# An antibody Fv against an HPr family phosphocarrier protein

This site asks a binder to do two kinds of chemistry at once: bury exposed aromatic and aliphatic side chains, and accommodate the charged residues around them. The target is an HPr family phosphocarrier protein from Eubacteriales. Nothing here has been assayed; structures and binding effects alike are model predictions.

Target sequence: MKEFSYVVTQAEGLHVRPAGILAKQAAKYQSDIWLLFNEKKVSARRLFAIMGLGVKCGASVTVQIEGPDEEQACQDILELFQNQL

Starting Fv: VH: EVQLQESGPSLVKPSQTLSLTCSVTGDSITSSVWSWIRKFPGNKLEYMGYIYPSGSTEYHPSLKSRISITRDTSKNQHYLQLSSVTTEDTATYYCANTASFYWGEGTLVTVSA VL: DIVLTQSPATLSVTPGDSVSLSCRASQSVGDNLHWYQQKSHESPRLLIKYADELSSGIPSRFSGSGSGTDFTLSINSVETEDFGMYFCQQLFGTTITFGGGTKLEIK

Predicted complex (target, then binder):
Amino acid sequence: MKEFSYVVTQAEGLHVRPAGILAKQAAKYQSDIWLLFNEKKVSARRLFAIMGLGVKCGASVTVQIEGPDEEQACQDILELFQNQL
Amino acid sequence: EVQLQESGPSLVKPSQTLSLTCSVTGDSITSSVWSWIRKFPGNKLEYMGYIYPSGSTEYHPSLKSRISITRDTSKNQHYLQLSSVTTEDTATYYCANTASFYWGEGTLVTVSA
Amino acid sequence: DIVLTQSPATLSVTPGDSVSLSCRASQSVGDNLHWYQQKSHESPRLLIKYADELSSGIPSRFSGSGSGTDFTLSINSVETEDFGMYFCQQLFGTTITFGGGTKLEIK
């Protein structure tokens, strides 16, 4: 299992555009990818589940990745957060 | 336990603005995404729009010129306004938390002269 | 918009029959396809979320299957309380859409 935390910089938080970017990227991997926020855990492949977390700008979200391609997925998802989220 | 209740006038005249209130208990409206959905006579369902924790909104493109979703966080309520209504806007209106699959009871609004 | 096409429009059955309801999406929605039951004058009742996850409190005679574009709601041994409307809903796109519904009615 791979894990990292990230402080969201998008002014509107994880709203439809950044959530959609994340969901599309997450769908490319065989590994399970979860977002954790305020004791809620949701699949990063599910757009409305991501938005339902209510993550605002400046909030920290934790990403957990587990599966056959977890190393590559972790690298790519972290880069996605850093560059686009 | 999360509960949603719609309220507002059941009859609106054409060209007026339809205004509805969604009252939420058991959760904060600033902690999730809240939406409006309507069901037409003939059982067609149409998503209308949603409001984010930030207060930003997303609307169905066909309604964008006539719809406004707002909120009052101190009352834990969000509101639907639909301007310039016609008889084709007659429907049952639901507020919902689509991410958690919670729906209000719905309220029938009839647009008639 | 992602169009959801439900078939058949009406399905007439006798209690005890087993049935399958179809929902086809105009483009892939992954597993973001949900099934609701709605009876007259009631709010939609969630049956199946994410294609195949049975919602809490829903009888096990309901099941869902499919992914991508082709989805099925199955009811094993229909009971009299099962008659009503059934809708699919997708949550993949930024614009939420619903199928046109299937009416399950007594023969």

Numbering runs sequentially along each chain rather than following an antibody scheme. At the start, both chains surround target F48. The heavy chain also covers target M51 and reaches E12, H15 and V16, while light-chain D31 and E53 form salt bridges with target R46.

## Light-chain N32S

N32, in CDR-L1, only grazes target R45, R46 and L47. The change to serine is predicted to leave the binder neither more nor less potent, and is not kept. S32 brushes R46 alone, so the marginal contacts it loses probably matter little here.

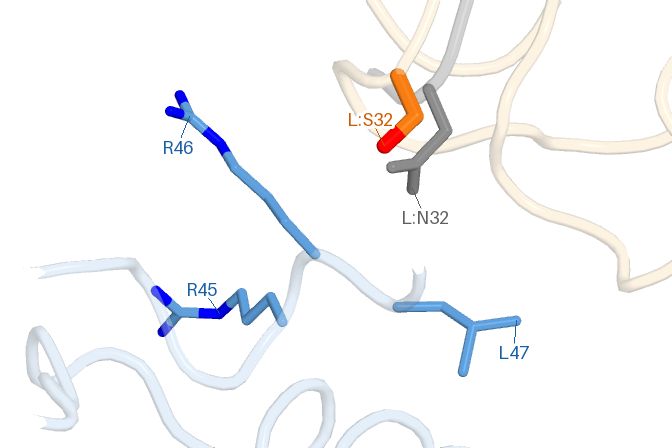
Light-chain N32S near target R45, R46 and L47, with the old side chain gray, the new one orange and target residues blue. Each close-up shows one of several predicted models, with close polar atoms joined by dashes; only those that persist from model to model count as bonds in the text.

## Heavy-chain Y50S

Y50, in CDR-H2, lies against target F48 and M51. With serine here, predicted affinity is compromised. The mutant yields no reliable pose, but serine is presumably too small to replace a ring that covers two hydrophobic side chains.

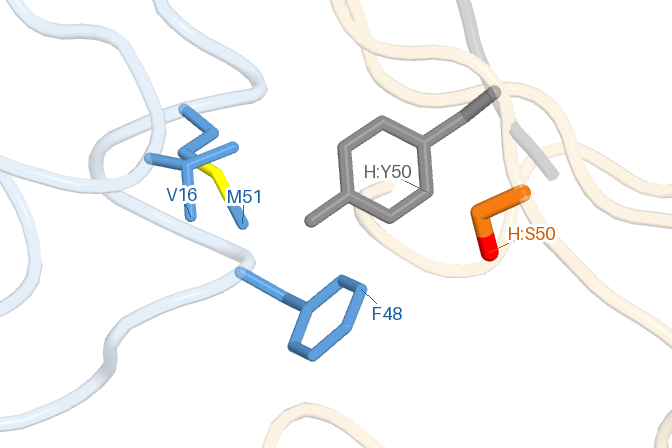
Heavy-chain Y50S with target V16, F48 and M51.

## Heavy-chain V33L and light-chain N32Y

Both changes add bulk. V33, in CDR-H1, rests on target M51, and N32 skims R45 to L47. Placed in the best design so far, the pair shifts predicted binding sharply for the worse. The complex cannot be modelled with confidence. Crowding is plausible, but neither change can be singled out.

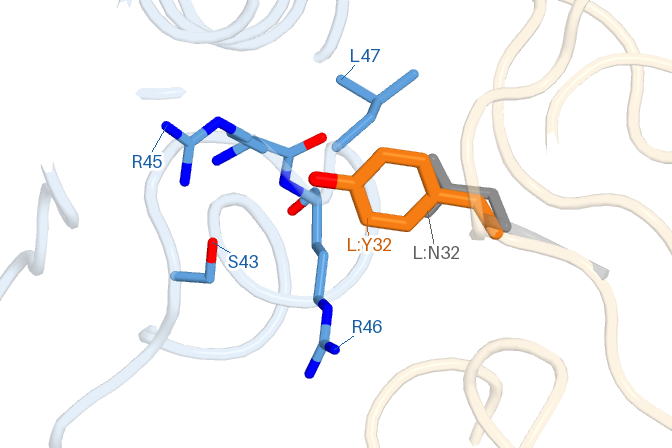
Light-chain N32Y laid onto the earlier design's pose, with target S43, R45, R46 and L47.

## Heavy-chain Y50K and light-chain T94N

Y50 covers target F48 and M51, while T94, in CDR-L3, touches V16. These changes render the binder far less potent in the prediction, again without a dependable pose. Both put more polar groups against hydrophobic surface, which may be costly, though their separate effects are unknown.

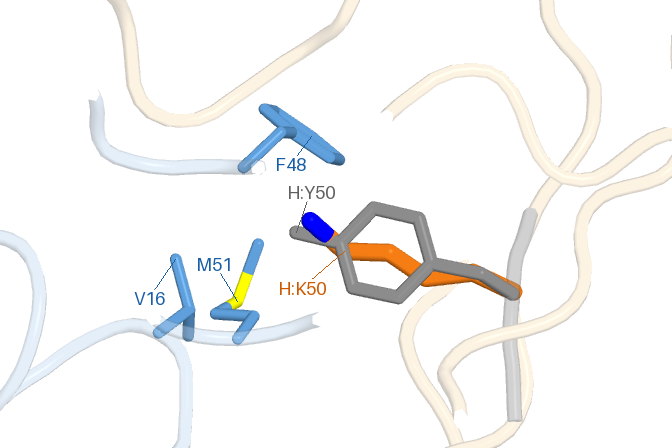
Heavy-chain Y50K laid onto the earlier design's pose, with target V16, F48 and M51.

## Heavy-chain P53F

P53, in CDR-H2, contacts target G54. Predicted affinity for P53F is greatly improved, and this mutant becomes the best design so far. F53 extends across target G54, V55 and K56, and heavy-chain V33 gains contact with F48. Glycine leaves the loop backbone exposed, so a broad ring can probably lie close to it and reach the lysine's aliphatic stem.

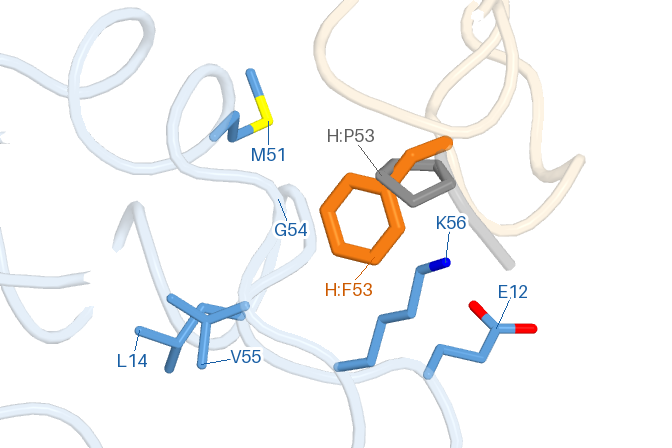
Heavy-chain P53F with target E12, L14, M51, G54, V55 and K56.

## Heavy-chain A99Y

A99, in CDR-H3, makes only glancing contact with target F48 and G52. Tyrosine here shifts modelled binding unfavorably. Y99 reaches target A49 and G52, but three heavy-chain contacts disappear: V33 with F48, F53 with V55, and S54 with E12. The large ring seems to fit only by displacing the rest of the chain.

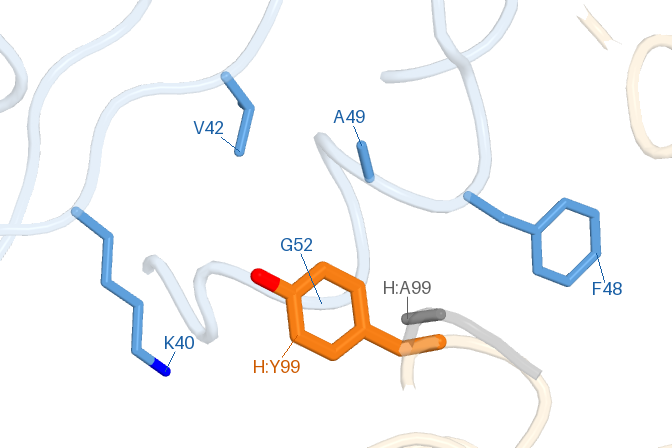
Heavy-chain A99Y with target K40, V42, F48, A49 and G52.

## Heavy-chain S32F

S32, in CDR-H1, sits at the fringe of target M51, G52 and G54. S32F is predicted to make the binder less potent. The new ring meets target L53 and G54, while heavy-chain F53 loses V55. The two phenylalanines may compete for one stretch of loop.

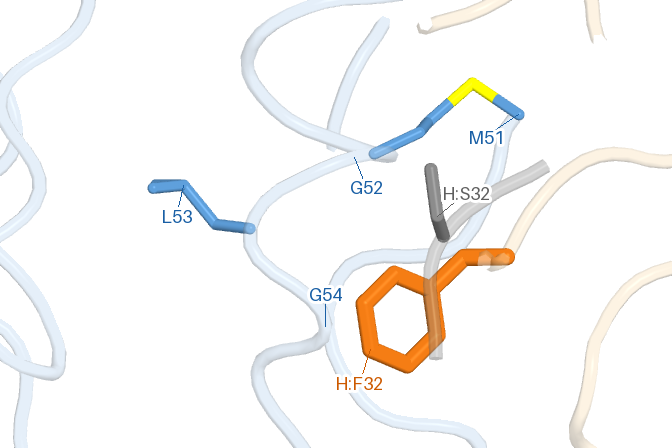
Heavy-chain S32F with target M51, G52, L53 and G54.

## Heavy-chain V33M and S54R

V33 now touches both target F48 and M51, and S54, in CDR-H2, lies against E12. Predicted affinity for the double mutant is severely compromised. M33 keeps both partners, and R54 contacts E12 and hydrogen-bonds to the target A11 backbone. Heavy-chain Y52 also gains a hydrogen bond to the M51 backbone. These contacts do not explain the loss.

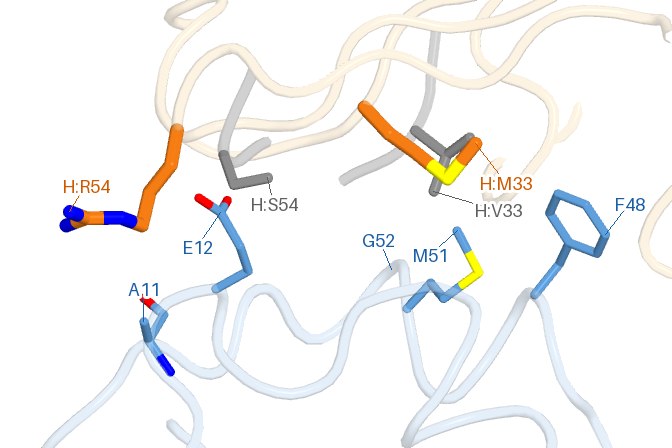
Heavy-chain V33M and S54R with target A11, E12, F48, M51 and G52.

## Light-chain D31E

D31, in CDR-L1, forms a salt bridge with target R46. Glutamate here shifts predicted binding favorably and is carried forward alongside heavy-chain F53. E31 keeps the salt bridge and also lies along the arginine, probably thanks to its extra methylene. Light-chain F92 gains target K24, although light-chain N32 loses its packing on R46 and heavy-chain S54 draws away from E12.

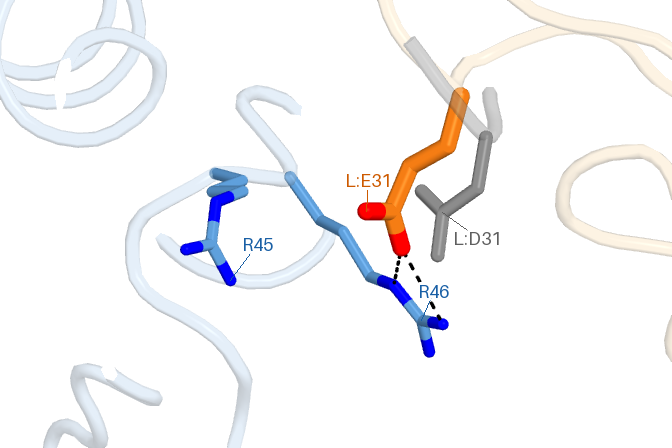
Light-chain D31E with target R45 and R46.

## Heavy-chain T98Y

T98, in CDR-H3, sits against target F48. The tyrosine mutant is computed to be less potent. Y98 contacts F48 and G52 and hydrogen-bonds to the F48 backbone, and heavy-chain Y50 and Y52 gain hydrogen bonds to target H15 and the L14 backbone, respectively. However, heavy-chain V33 loses M51, Y50 loses F48 and F53 loses V55. The added polar contacts apparently cannot repay the disrupted hydrophobic packing.

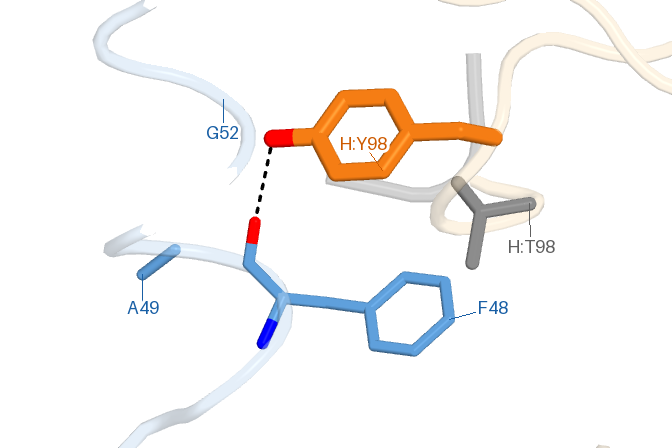
Heavy-chain T98Y with target F48, A49 and G52.

## Heavy-chain A99M

The best design so far still has A99, just within reach of target F48 and G52. With methionine, predicted affinity is heavily compromised. M99 settles on G52, but heavy-chain F53 loses both V55 and K56. As with tyrosine, a long side chain here seems to disturb packing elsewhere.

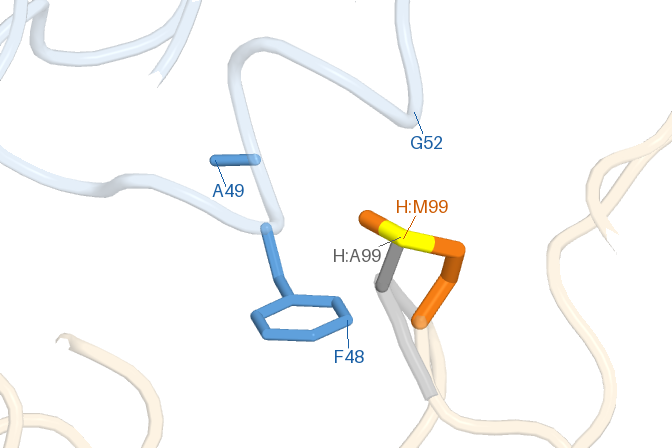
Heavy-chain A99M with target F48, A49 and G52.

## Heavy-chain A99V and light-chain L91Q

A99 lightly touches target F48 and G52, and L91, in CDR-L3, packs against F48. Together the changes shift modelled binding favorably, and both join the best design so far. V99 contacts G52, and Q91 stays against F48. Valine may be compact enough to fill the space without the disruption seen with tyrosine or methionine, but neither change is tested alone.

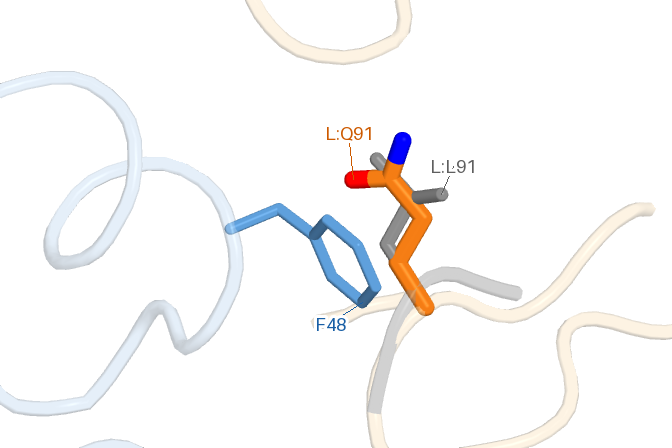
Light-chain L91Q with target F48.

## Heavy-chain T98V

This change swaps the hydroxyl of T98, which contacts target F48, for a methyl group. The binder is predicted to be about as potent as before, and threonine stays. V98 retains F48, though heavy-chain Y50 loses M51. Given the tyrosine result, a compact shape probably matters more here than the hydroxyl.

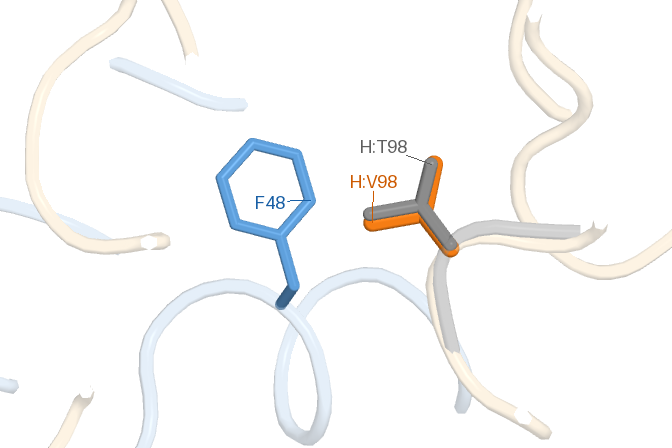
Heavy-chain T98V with target F48.

## Light-chain E31D and N32E

E31 both packs against target R46 and pairs with its charge, while N32 now hydrogen-bonds to the R45 backbone. Predicted affinity for this pair falls steeply. D31 keeps only the salt bridge, and E32 touches R46 without preserving the backbone bond. Light-chain F92 loses target A23 and K24, although heavy-chain Y52 gains V16. Undoing D31E probably contributes, and the new glutamate may crowd an already acidic loop.

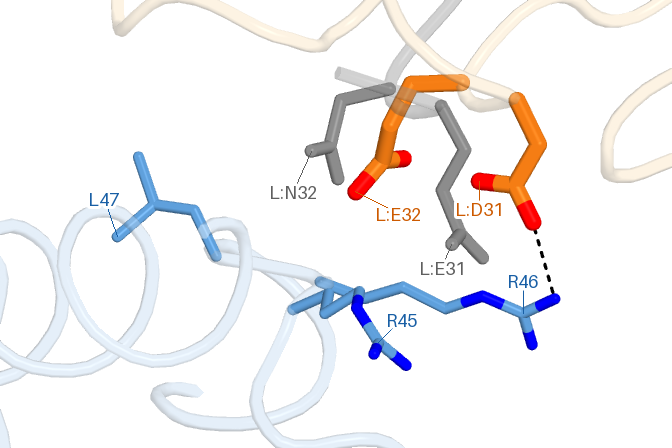
Light-chain N32E and E31D with target R45, R46 and L47.

## Heavy-chain S54A and light-chain Y50E

S54 now scarcely reaches target E12, while light-chain Y50, in CDR-L2, lies against R46. The two changes shift predicted binding unfavorably. A54 has no consistent partner. E50 contacts R46 and adds a salt bridge, and light-chain N32 gains a hydrogen bond to the L47 backbone. Since R46 already has two acidic partners, a third may be worth less than an aromatic ring, though S54A could share the cost.

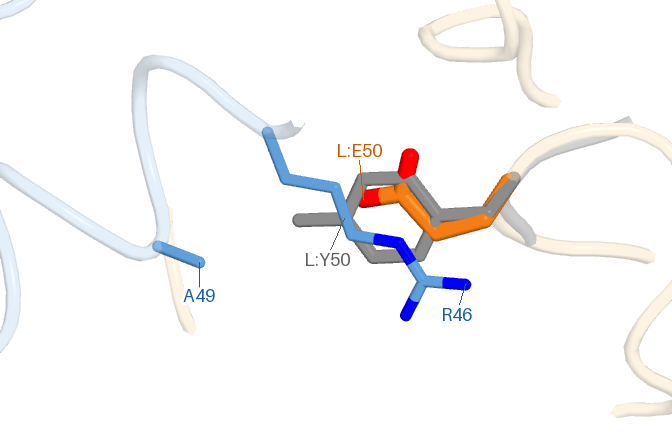
Light-chain Y50E with target R46 and A49.

## Light-chain F92L

F92, in CDR-L3, covers target A23 and K24. Leucine leaves predicted potency essentially unchanged and is not adopted. L92 keeps K24 and trades A23 for L47, while heavy-chain Y50 gains V16. This edge of the site appears to accept either hydrophobic shape.

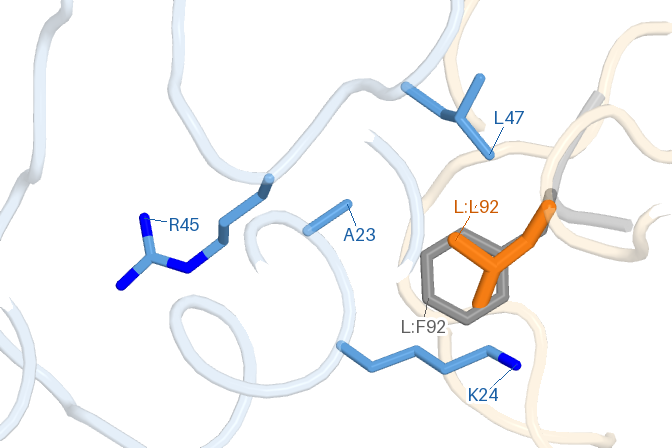
Light-chain F92L with target A23, K24, R45 and L47.

## The final design

The best design overall carries heavy-chain P53F and A99V with light-chain D31E and L91Q. It is predicted to bind far better than the start, and its interface is modelled with confidence.

Final Fv: VH: EVQLQESGPSLVKPSQTLSLTCSVTGDSITSSVWSWIRKFPGNKLEYMGYIYFSGSTEYHPSLKSRISITRDTSKNQHYLQLSSVTTEDTATYYCANTVSFYWGEGTLVTVSA VL: DIVLTQSPATLSVTPGDSVSLSCRASQSVGENLHWYQQKSHESPRLLIKYADELSSGIPSRFSGSGSGTDFTLSINSVETEDFGMYFCQQQFGTTITFGGGTKLEIK

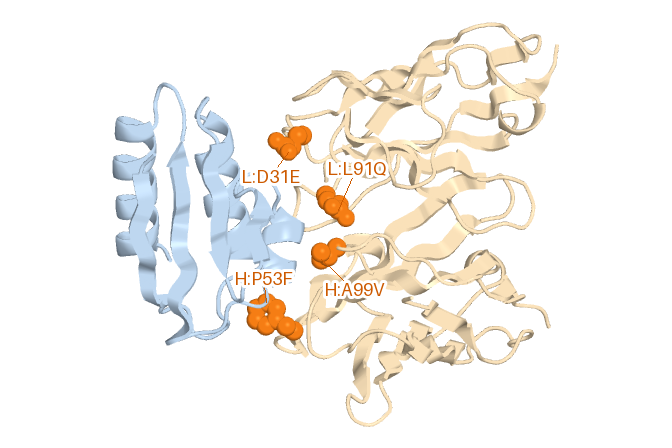
The final complex, with the target pale blue, the binder pale orange and side chains that differ from the start as orange spheres.

## What this target wants

The predictions favor close packing around target F48 and M51. Heavy-chain V33 and Y50 cover both, and heavy-chain T98 and light-chain Q91 and I96 complete the shell around F48. In the heavy chain, they favor tyrosine at 50, threonine or valine at 98, and phenylalanine at 53 to span target G54 and K56. Valine at heavy-chain 99 suits G52, although its support comes only in combination with light-chain L91Q.

Around target R46, the favored light-chain arrangement is E31 and E53 for charge and Y50 for packing, with N32 bonding to the R45 backbone. Light-chain 92 accepts phenylalanine or leucine beside K24. Further polar contacts, not varied here, join heavy-chain S56 to target E12 and heavy-chain E58 to R17.

The predictions disfavor large side chains at heavy-chain 32, 98 and 99 and, less certainly, extra acids near R46. A new hydrogen bond or salt bridge is no guarantee of better predicted binding, especially when existing packing is lost to make it.